The target is a metallopeptidase from a Candidatus Bathyarchaeota archaeon.

Target sequence: MQNNFKSLVVQLILDGKTEEALERLAENYRVATPKLKIGLPKGRKRNVSGCYTPKKETISLLNSDVIKNPFVVLHEFYHHLRTHAVDKQHRGTEKNANKFALEFLREYEDTKRKVN

Starting minibinder sequence: NNKLKQVKNQLKIAKDIFFLYYYYLTYLEKSGSKDNKKDIKKAKKKLKSLEEEIERLEKEEKELEEEEKKQQQ

In silico complex, binder last:
Amino acid sequence: MQNNFKSLVVQLILDGKTEEALERLAENYRVATPKLKIGLPKGRKRNVSGCYTPKKETISLLNSDVIKNPFVVLHEFYHHLRTHAVDKQHRGTEKNANKFALEFLREYEDTKRKVN
Amino acid sequence: NNKLKQVKNQLKIAKDIFFLYYYYLTYLEKSGSKDNKKDIKKAKKKLKSLEEEIERLEKEEKELEEEEKKQQQ
């Protein structure tokens, strides 16, 4: 059986098991599991789907529909991961977060099509 | 032979993948960054390909359902 950690994470999120997905992500990358909250902090615009609050180690998602959105969850998890890595600065942090999340989506597609 | 079940499963998978890339595209477009133009174009091309696949599978599903109905008469 092909190792498909990334595909498993995407499937968990699609199934609404996003807290379990975050636990598995944290274990794999050896960081503390970030907290998950529904509702954006005050002052955030409605056109933002999620954000990460470093001081609280919290991923905030706009609403319950976003809980099942693997791209947004993984994008915000990348910010958690970078907050706990030795990396100090990065002008392409949003681009790298997108790239991180996209690799999970690609692995999910490859896994699902290979099985069928 | 569960050909209809196979097509239904393939359709579900294609729709799940479409959903993933649709939300990815929407996120890129809302960011407003011109740095995303290449990625936006790729995502749009991917979504069009998935849409065409979904249409083909929906047609195949309909044909198989009509065949099953005739066999039960």

All structures and outcomes here are computational predictions, and none has been tested experimentally.

The first candidate carries Y23M in the binder's first helix and is expected to enhance affinity. The tyrosine rests against target N69, whereas methionine also reaches P70, and binder Y27 gains contact with target V72. A flexible, nonpolar chain probably fits this junction of loop and helix better than a rigid ring. This candidate becomes the running best.

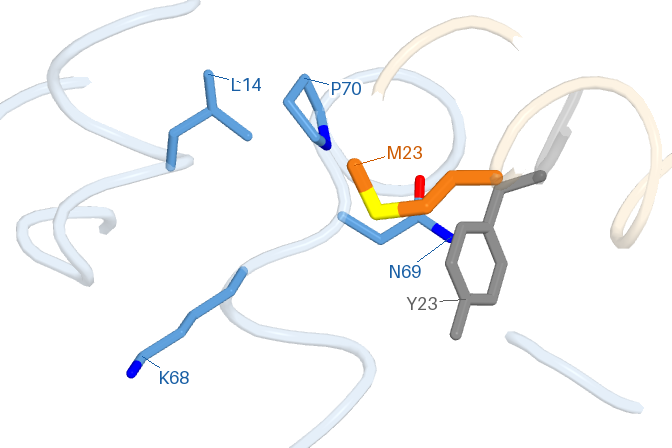
Y23M beside target N69 and P70, with the old side chain gray, the new one orange and target residues blue. In every panel, a dashed line is a polar contact in that particular model; only those that persist from model to model count as bonds in the text.

Adding L28F in the first helix and K46H in the second leaves predicted affinity about the same. Leucine only grazes target N98, while phenylalanine lies against both N98 and F71. Histidine replaces the lysine's salt bridge to target E109 with a hydrogen bond and close contact. Neither mutation is kept.

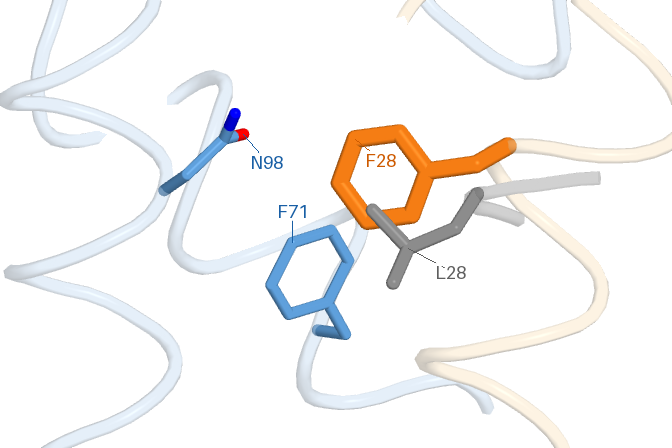
L28F near target F71 and N98.

With I13T, in the first helix, no appreciable change in affinity is expected. Threonine preserves the isoleucine's contact with target K112 and adds a hydrogen bond to N116, which may merely replace one to water. I13 stays.

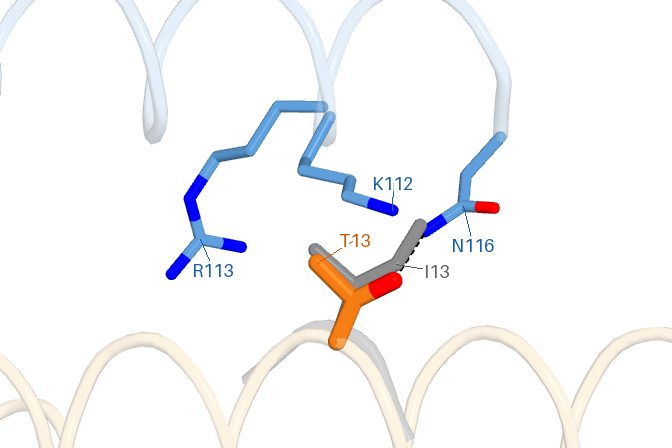
I13T near target K112, R113 and N116.

S33G, in the loop between the binder's helices, is also predicted to be neutral. Neither serine nor glycine makes lasting contact with the target, and the mutation is set aside.

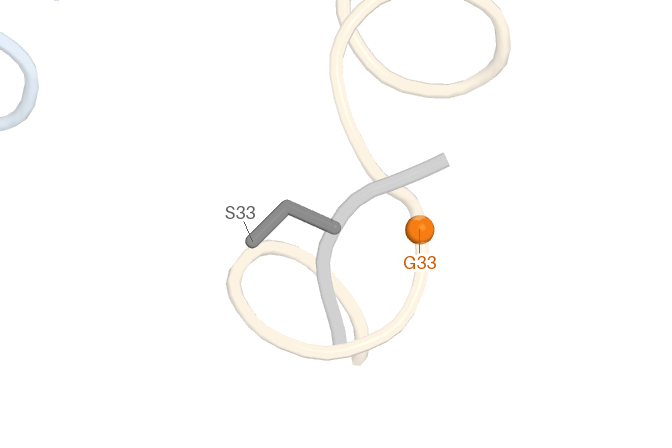
S33G, with no target residue close enough to draw.

Together, Y24E and Y27S in the first helix are expected to enhance affinity. Position 24 gives up target L102 and L105 but keeps F71. Position 27 also keeps F71, trading V72 and H75 for a hydrogen bond to N69. Elsewhere, binder L28 meets target F71, binder K30 reaches target N47, and binder N36 hydrogen-bonds to target N98. Removing the bulky rings may let the binder settle more closely, though neither mutation can be credited alone. Both join Y23M in the running best.

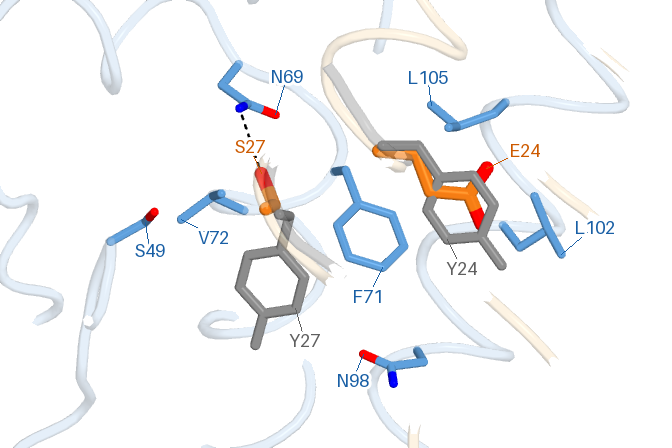
Y24E and Y27S near target N69, F71, V72, L102 and L105.

The pairing of E24D with K46W is expected to reduce affinity sharply. No reliable binding arrangement emerges, so the new contacts cannot be read. Aspartate shortens the side chain facing target F71, and tryptophan cannot form the salt bridge to target E109. Either could be responsible, and both are discarded.

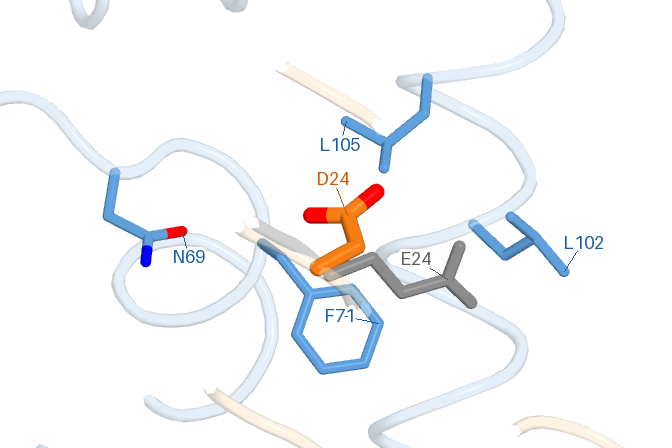
E24D near target F71, L102 and L105, with the variant overlaid on the earlier pose.

Predicted affinity holds steady with I13V. Valine touches target K112, as isoleucine does, and also N116. Like threonine, it suggests that a smaller branched side chain suffices here. The running best is unchanged.

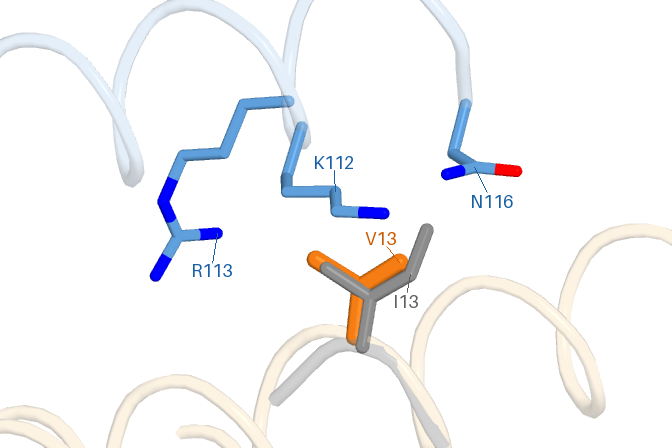
I13V near target K112, R113 and N116.

E24D returns alongside N36Y in the second helix, and a large reduction in affinity is expected. Aspartate still touches target F71, but tyrosine leans on target E94 in place of the asparagine's hydrogen bond to N98, and binder K30 loses target V48. Both poor candidates containing D24 cast suspicion on aspartate, which favors helices less than glutamate, but it is never tested alone. The pair is dropped.

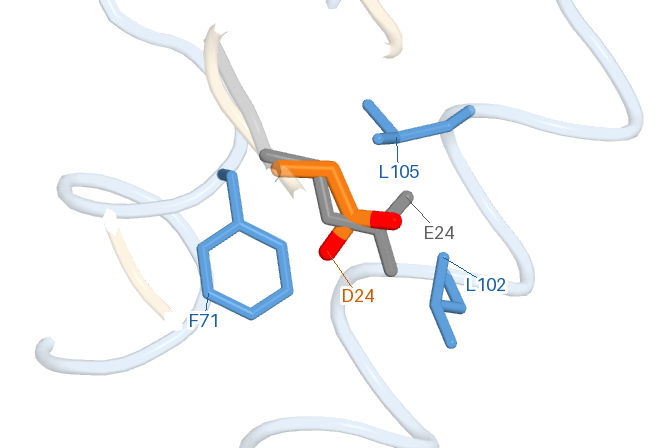
E24D near target F71, L102 and L105.

Combining E24M and K30A, both in the first helix, should have little effect on predicted affinity. Methionine keeps target F71 and recovers L102 and L105, while alanine barely reaches the target loop where lysine lay against N47 and V48. Binder Y21 loses its hydrogen bond to target E109, and binder M23 and S27 slip off target P70 and F71, respectively. Gains and losses may cancel, and neither mutation is retained.

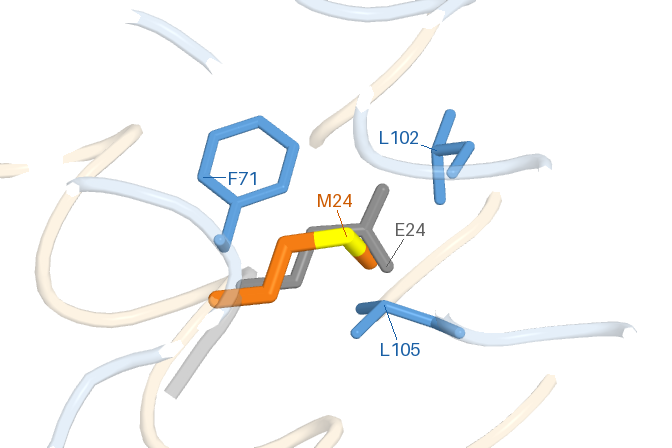
E24M near target F71, L102 and L105.

Tried on the current running best, S33G again leaves expected affinity essentially unchanged. The loop position still has no stable target contact, and serine stays.

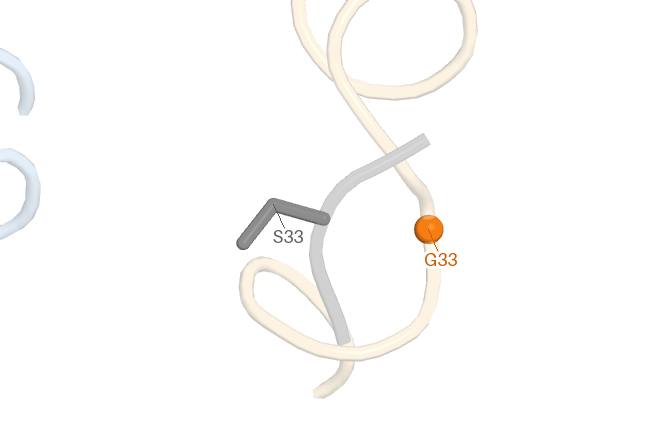
S33G, with the old binder overlaid on the new pose and no target residue near enough to draw.

A candidate with L20T and Y21W in the first helix is expected to reduce affinity greatly. Leucine nestles among target P70, L105 and Y108, whereas threonine keeps only Y108 and picks up L14. Tryptophan preserves the tyrosine's hydrogen bond to target E109 and adds contact with L102 and R106. A small polar residue in a hydrophobic patch is a plausible cause, although the larger ring may contribute. Neither is carried forward.

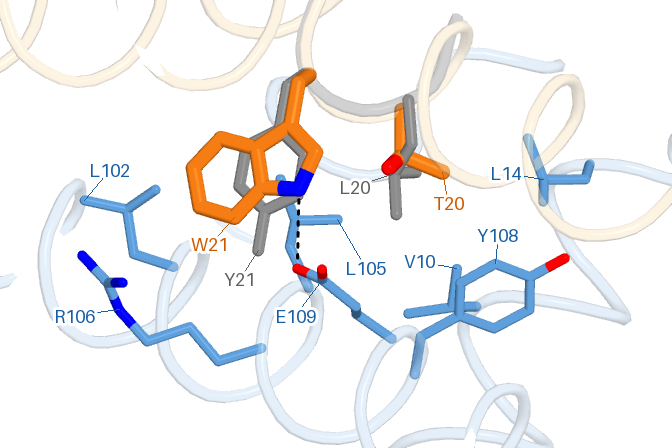
L20T and Y21W near target L14, L102, L105, R106, Y108 and E109.

On its own, L20I is expected to reduce affinity. Isoleucine keeps target P70 and L105 but exchanges Y108 for L14. Since the two side chains are equally large and similarly hydrophobic, shape probably matters: isoleucine, like threonine, branches next to the backbone and may fill the patch less well. L20 remains.

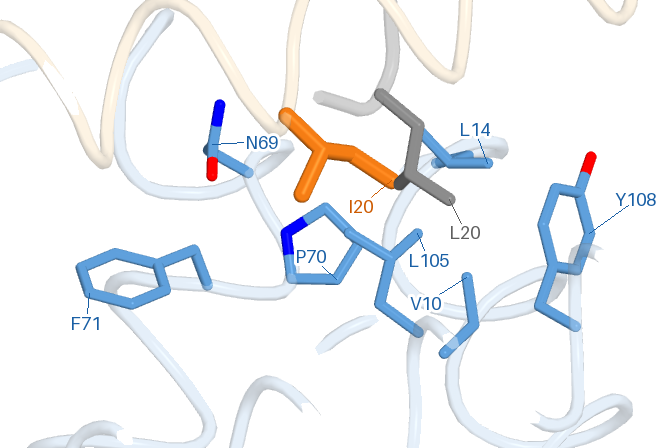
L20I near target L14, P70, L105 and Y108.

For I13Y with K46L, the prediction is a steep reduction in affinity. The complex is too uncertain for contacts to be assigned. Tyrosine might crowd target K112, where isoleucine sat, and leucine offers no polar partner to target E109. Their effects cannot be separated, and both are rejected.

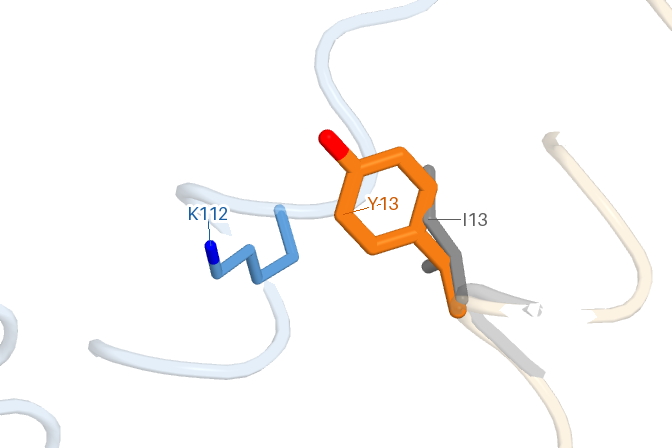
I13Y near target K112, with the variant overlaid on the earlier pose.

I17L in the first helix, together with K46R, is expected to leave affinity much as it is. Leucine extends the isoleucine's contact with target E109 to Y108 and R113. Arginine loses the salt bridge to E109 and lies near the like-charged target R106. The added packing may offset this, or the salt bridge may be dispensable. The running best stands.

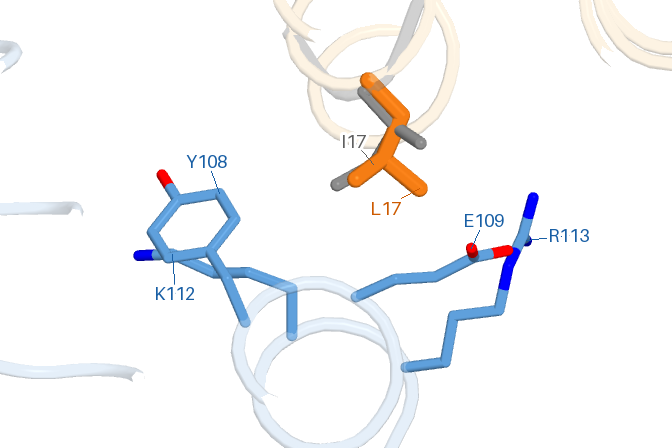
I17L near target Y108, E109, K112 and R113.

Reduced affinity is expected from M23F. Phenylalanine touches target N69 and P70 just as methionine does, so its own contacts do not explain the result. Farther away, binder L20 gains target L14, while binder N36 loses its hydrogen bond to target N98. As the original tyrosine also fares worse than methionine, a rigid ring here may shift the binder unfavorably. M23 is kept.

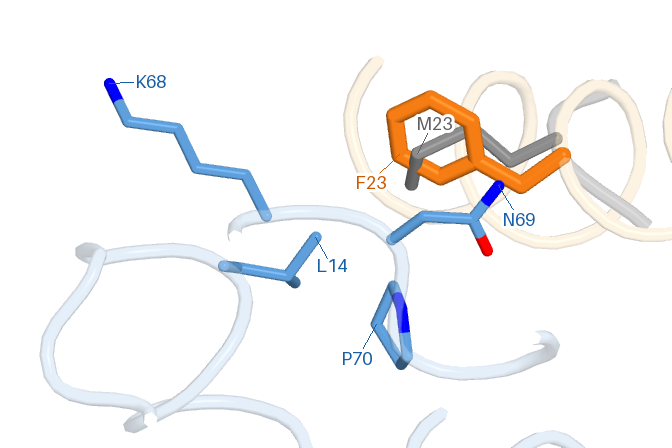
M23F near target N69 and P70.

S27A makes little difference to predicted affinity. Alanine keeps target F71 but cannot make the serine's hydrogen bond to N69, which instead bonds to the backbone of binder M23. Small size may therefore matter more than the hydroxyl. S27 stays in place.

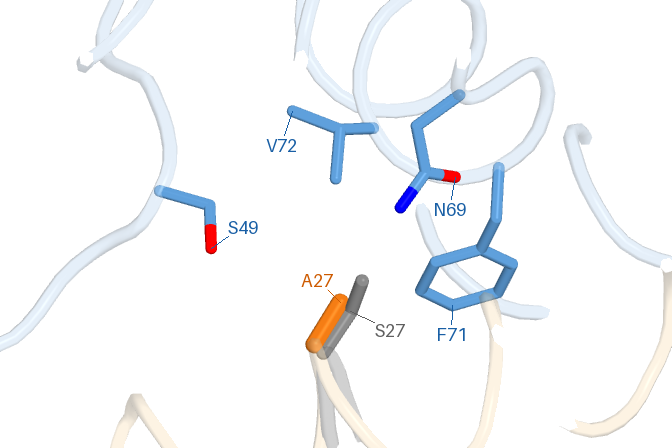
S27A near target N69, F71 and V72.

With K30R and S31D, late in the first helix, affinity is expected to stay level. Where lysine lay against target N47 and V48, arginine hydrogen-bonds to the backbone of R46 and V48 and touches N47 and L62. Position 31 goes from brushing target N47 to a backbone hydrogen bond with it. Such bonds to a loop may not repay the cost of displacing water, and the pair is not adopted.

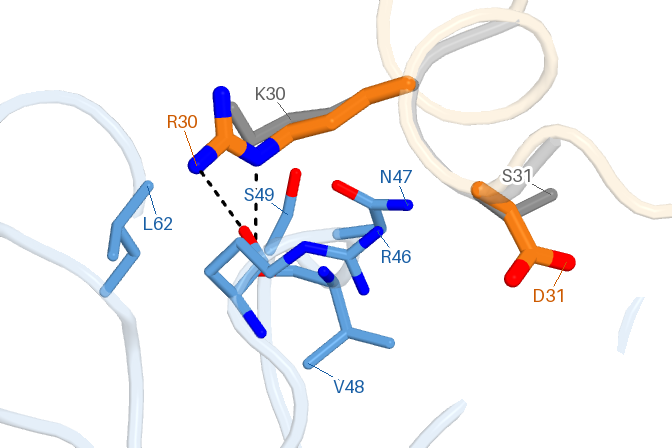
K30R and S31D near target R46, N47, V48 and L62.

M23Q combined with K46Y is expected to reduce affinity substantially. No dependable complex is predicted. Glutamine puts a polar tip where methionine met target N69 and P70, and tyrosine removes the positive charge facing target E109. The blame cannot be divided, and both are dropped.

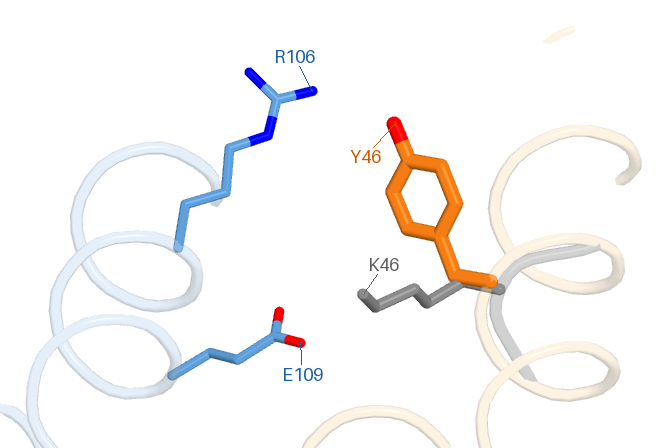
K46Y near target R106 and E109, with the variant overlaid on the earlier pose.

Pairing I13T with E53F in the second helix is likewise expected to reduce affinity severely. Here too the placement is too uncertain to show contacts. Threonine, facing target K112, was tolerated in an earlier background, so suspicion falls on phenylalanine, which cannot form the glutamate's salt bridge to target R113. Neither is kept.

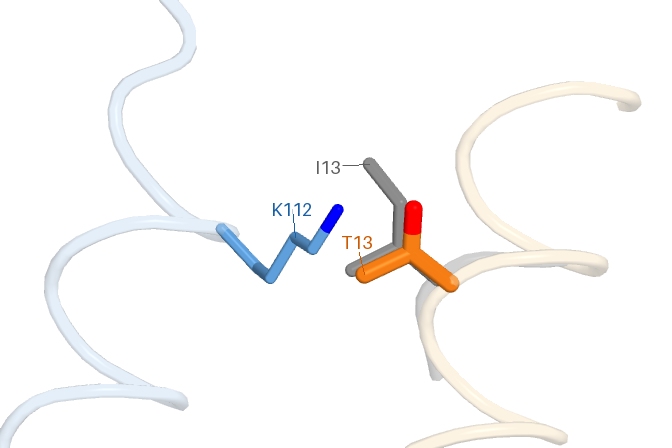
I13T near target K112, with the variant overlaid on the earlier pose.

The best design overall carries Y23M, Y24E and Y27S. Its interface is confidently modelled, and it is expected to have much higher affinity than the starting binder.

Final sequence: NNKLKQVKNQLKIAKDIFFLYYMELTSLEKSGSKDNKKDIKKAKKKLKSLEEEIERLEKEEKELEEEEKKQQQ

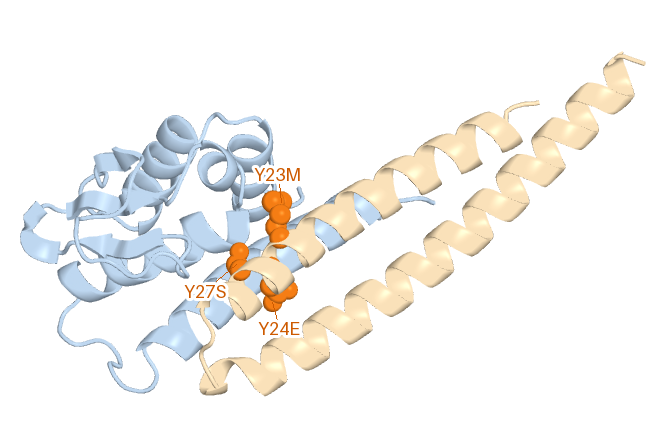
The final complex, with the target pale blue, the binder pale orange and the changed side chains as orange spheres.

Against this target, the predictions favor a first helix with well-fitted, modestly sized side chains at its center. Binder position 20 prefers leucine against target P70, L105 and Y108, and position 23 prefers flexible methionine to an aromatic ring against target N69 and P70. Around target F71, the favored combination replaces both tyrosines, with glutamate at binder position 24 and a small residue, serine or alanine, at 27. Methionine at 24 is tolerated when paired with K30A.

Polar contacts surround this center: binder Y21 and K46 meet target E109, binder N36 meets target N98, and binder E53 meets target R113. Position 46 accepts histidine or arginine in the combinations tried, so a polar, basic side chain seems more important than the salt bridge itself. Position 13 accepts isoleucine, valine or threonine beside target K112, and added contacts at binder positions 17, 28, 30 and 31 bring no clear predicted gain.

The predictions argue most directly against isoleucine at binder position 20 and aromatic rings at 23. With less certainty, because the evidence comes from paired mutations, they also discourage threonine at 20, aspartate at 24, bulky hydrophobic or aromatic residues at 46, and loss of the glutamate at 53.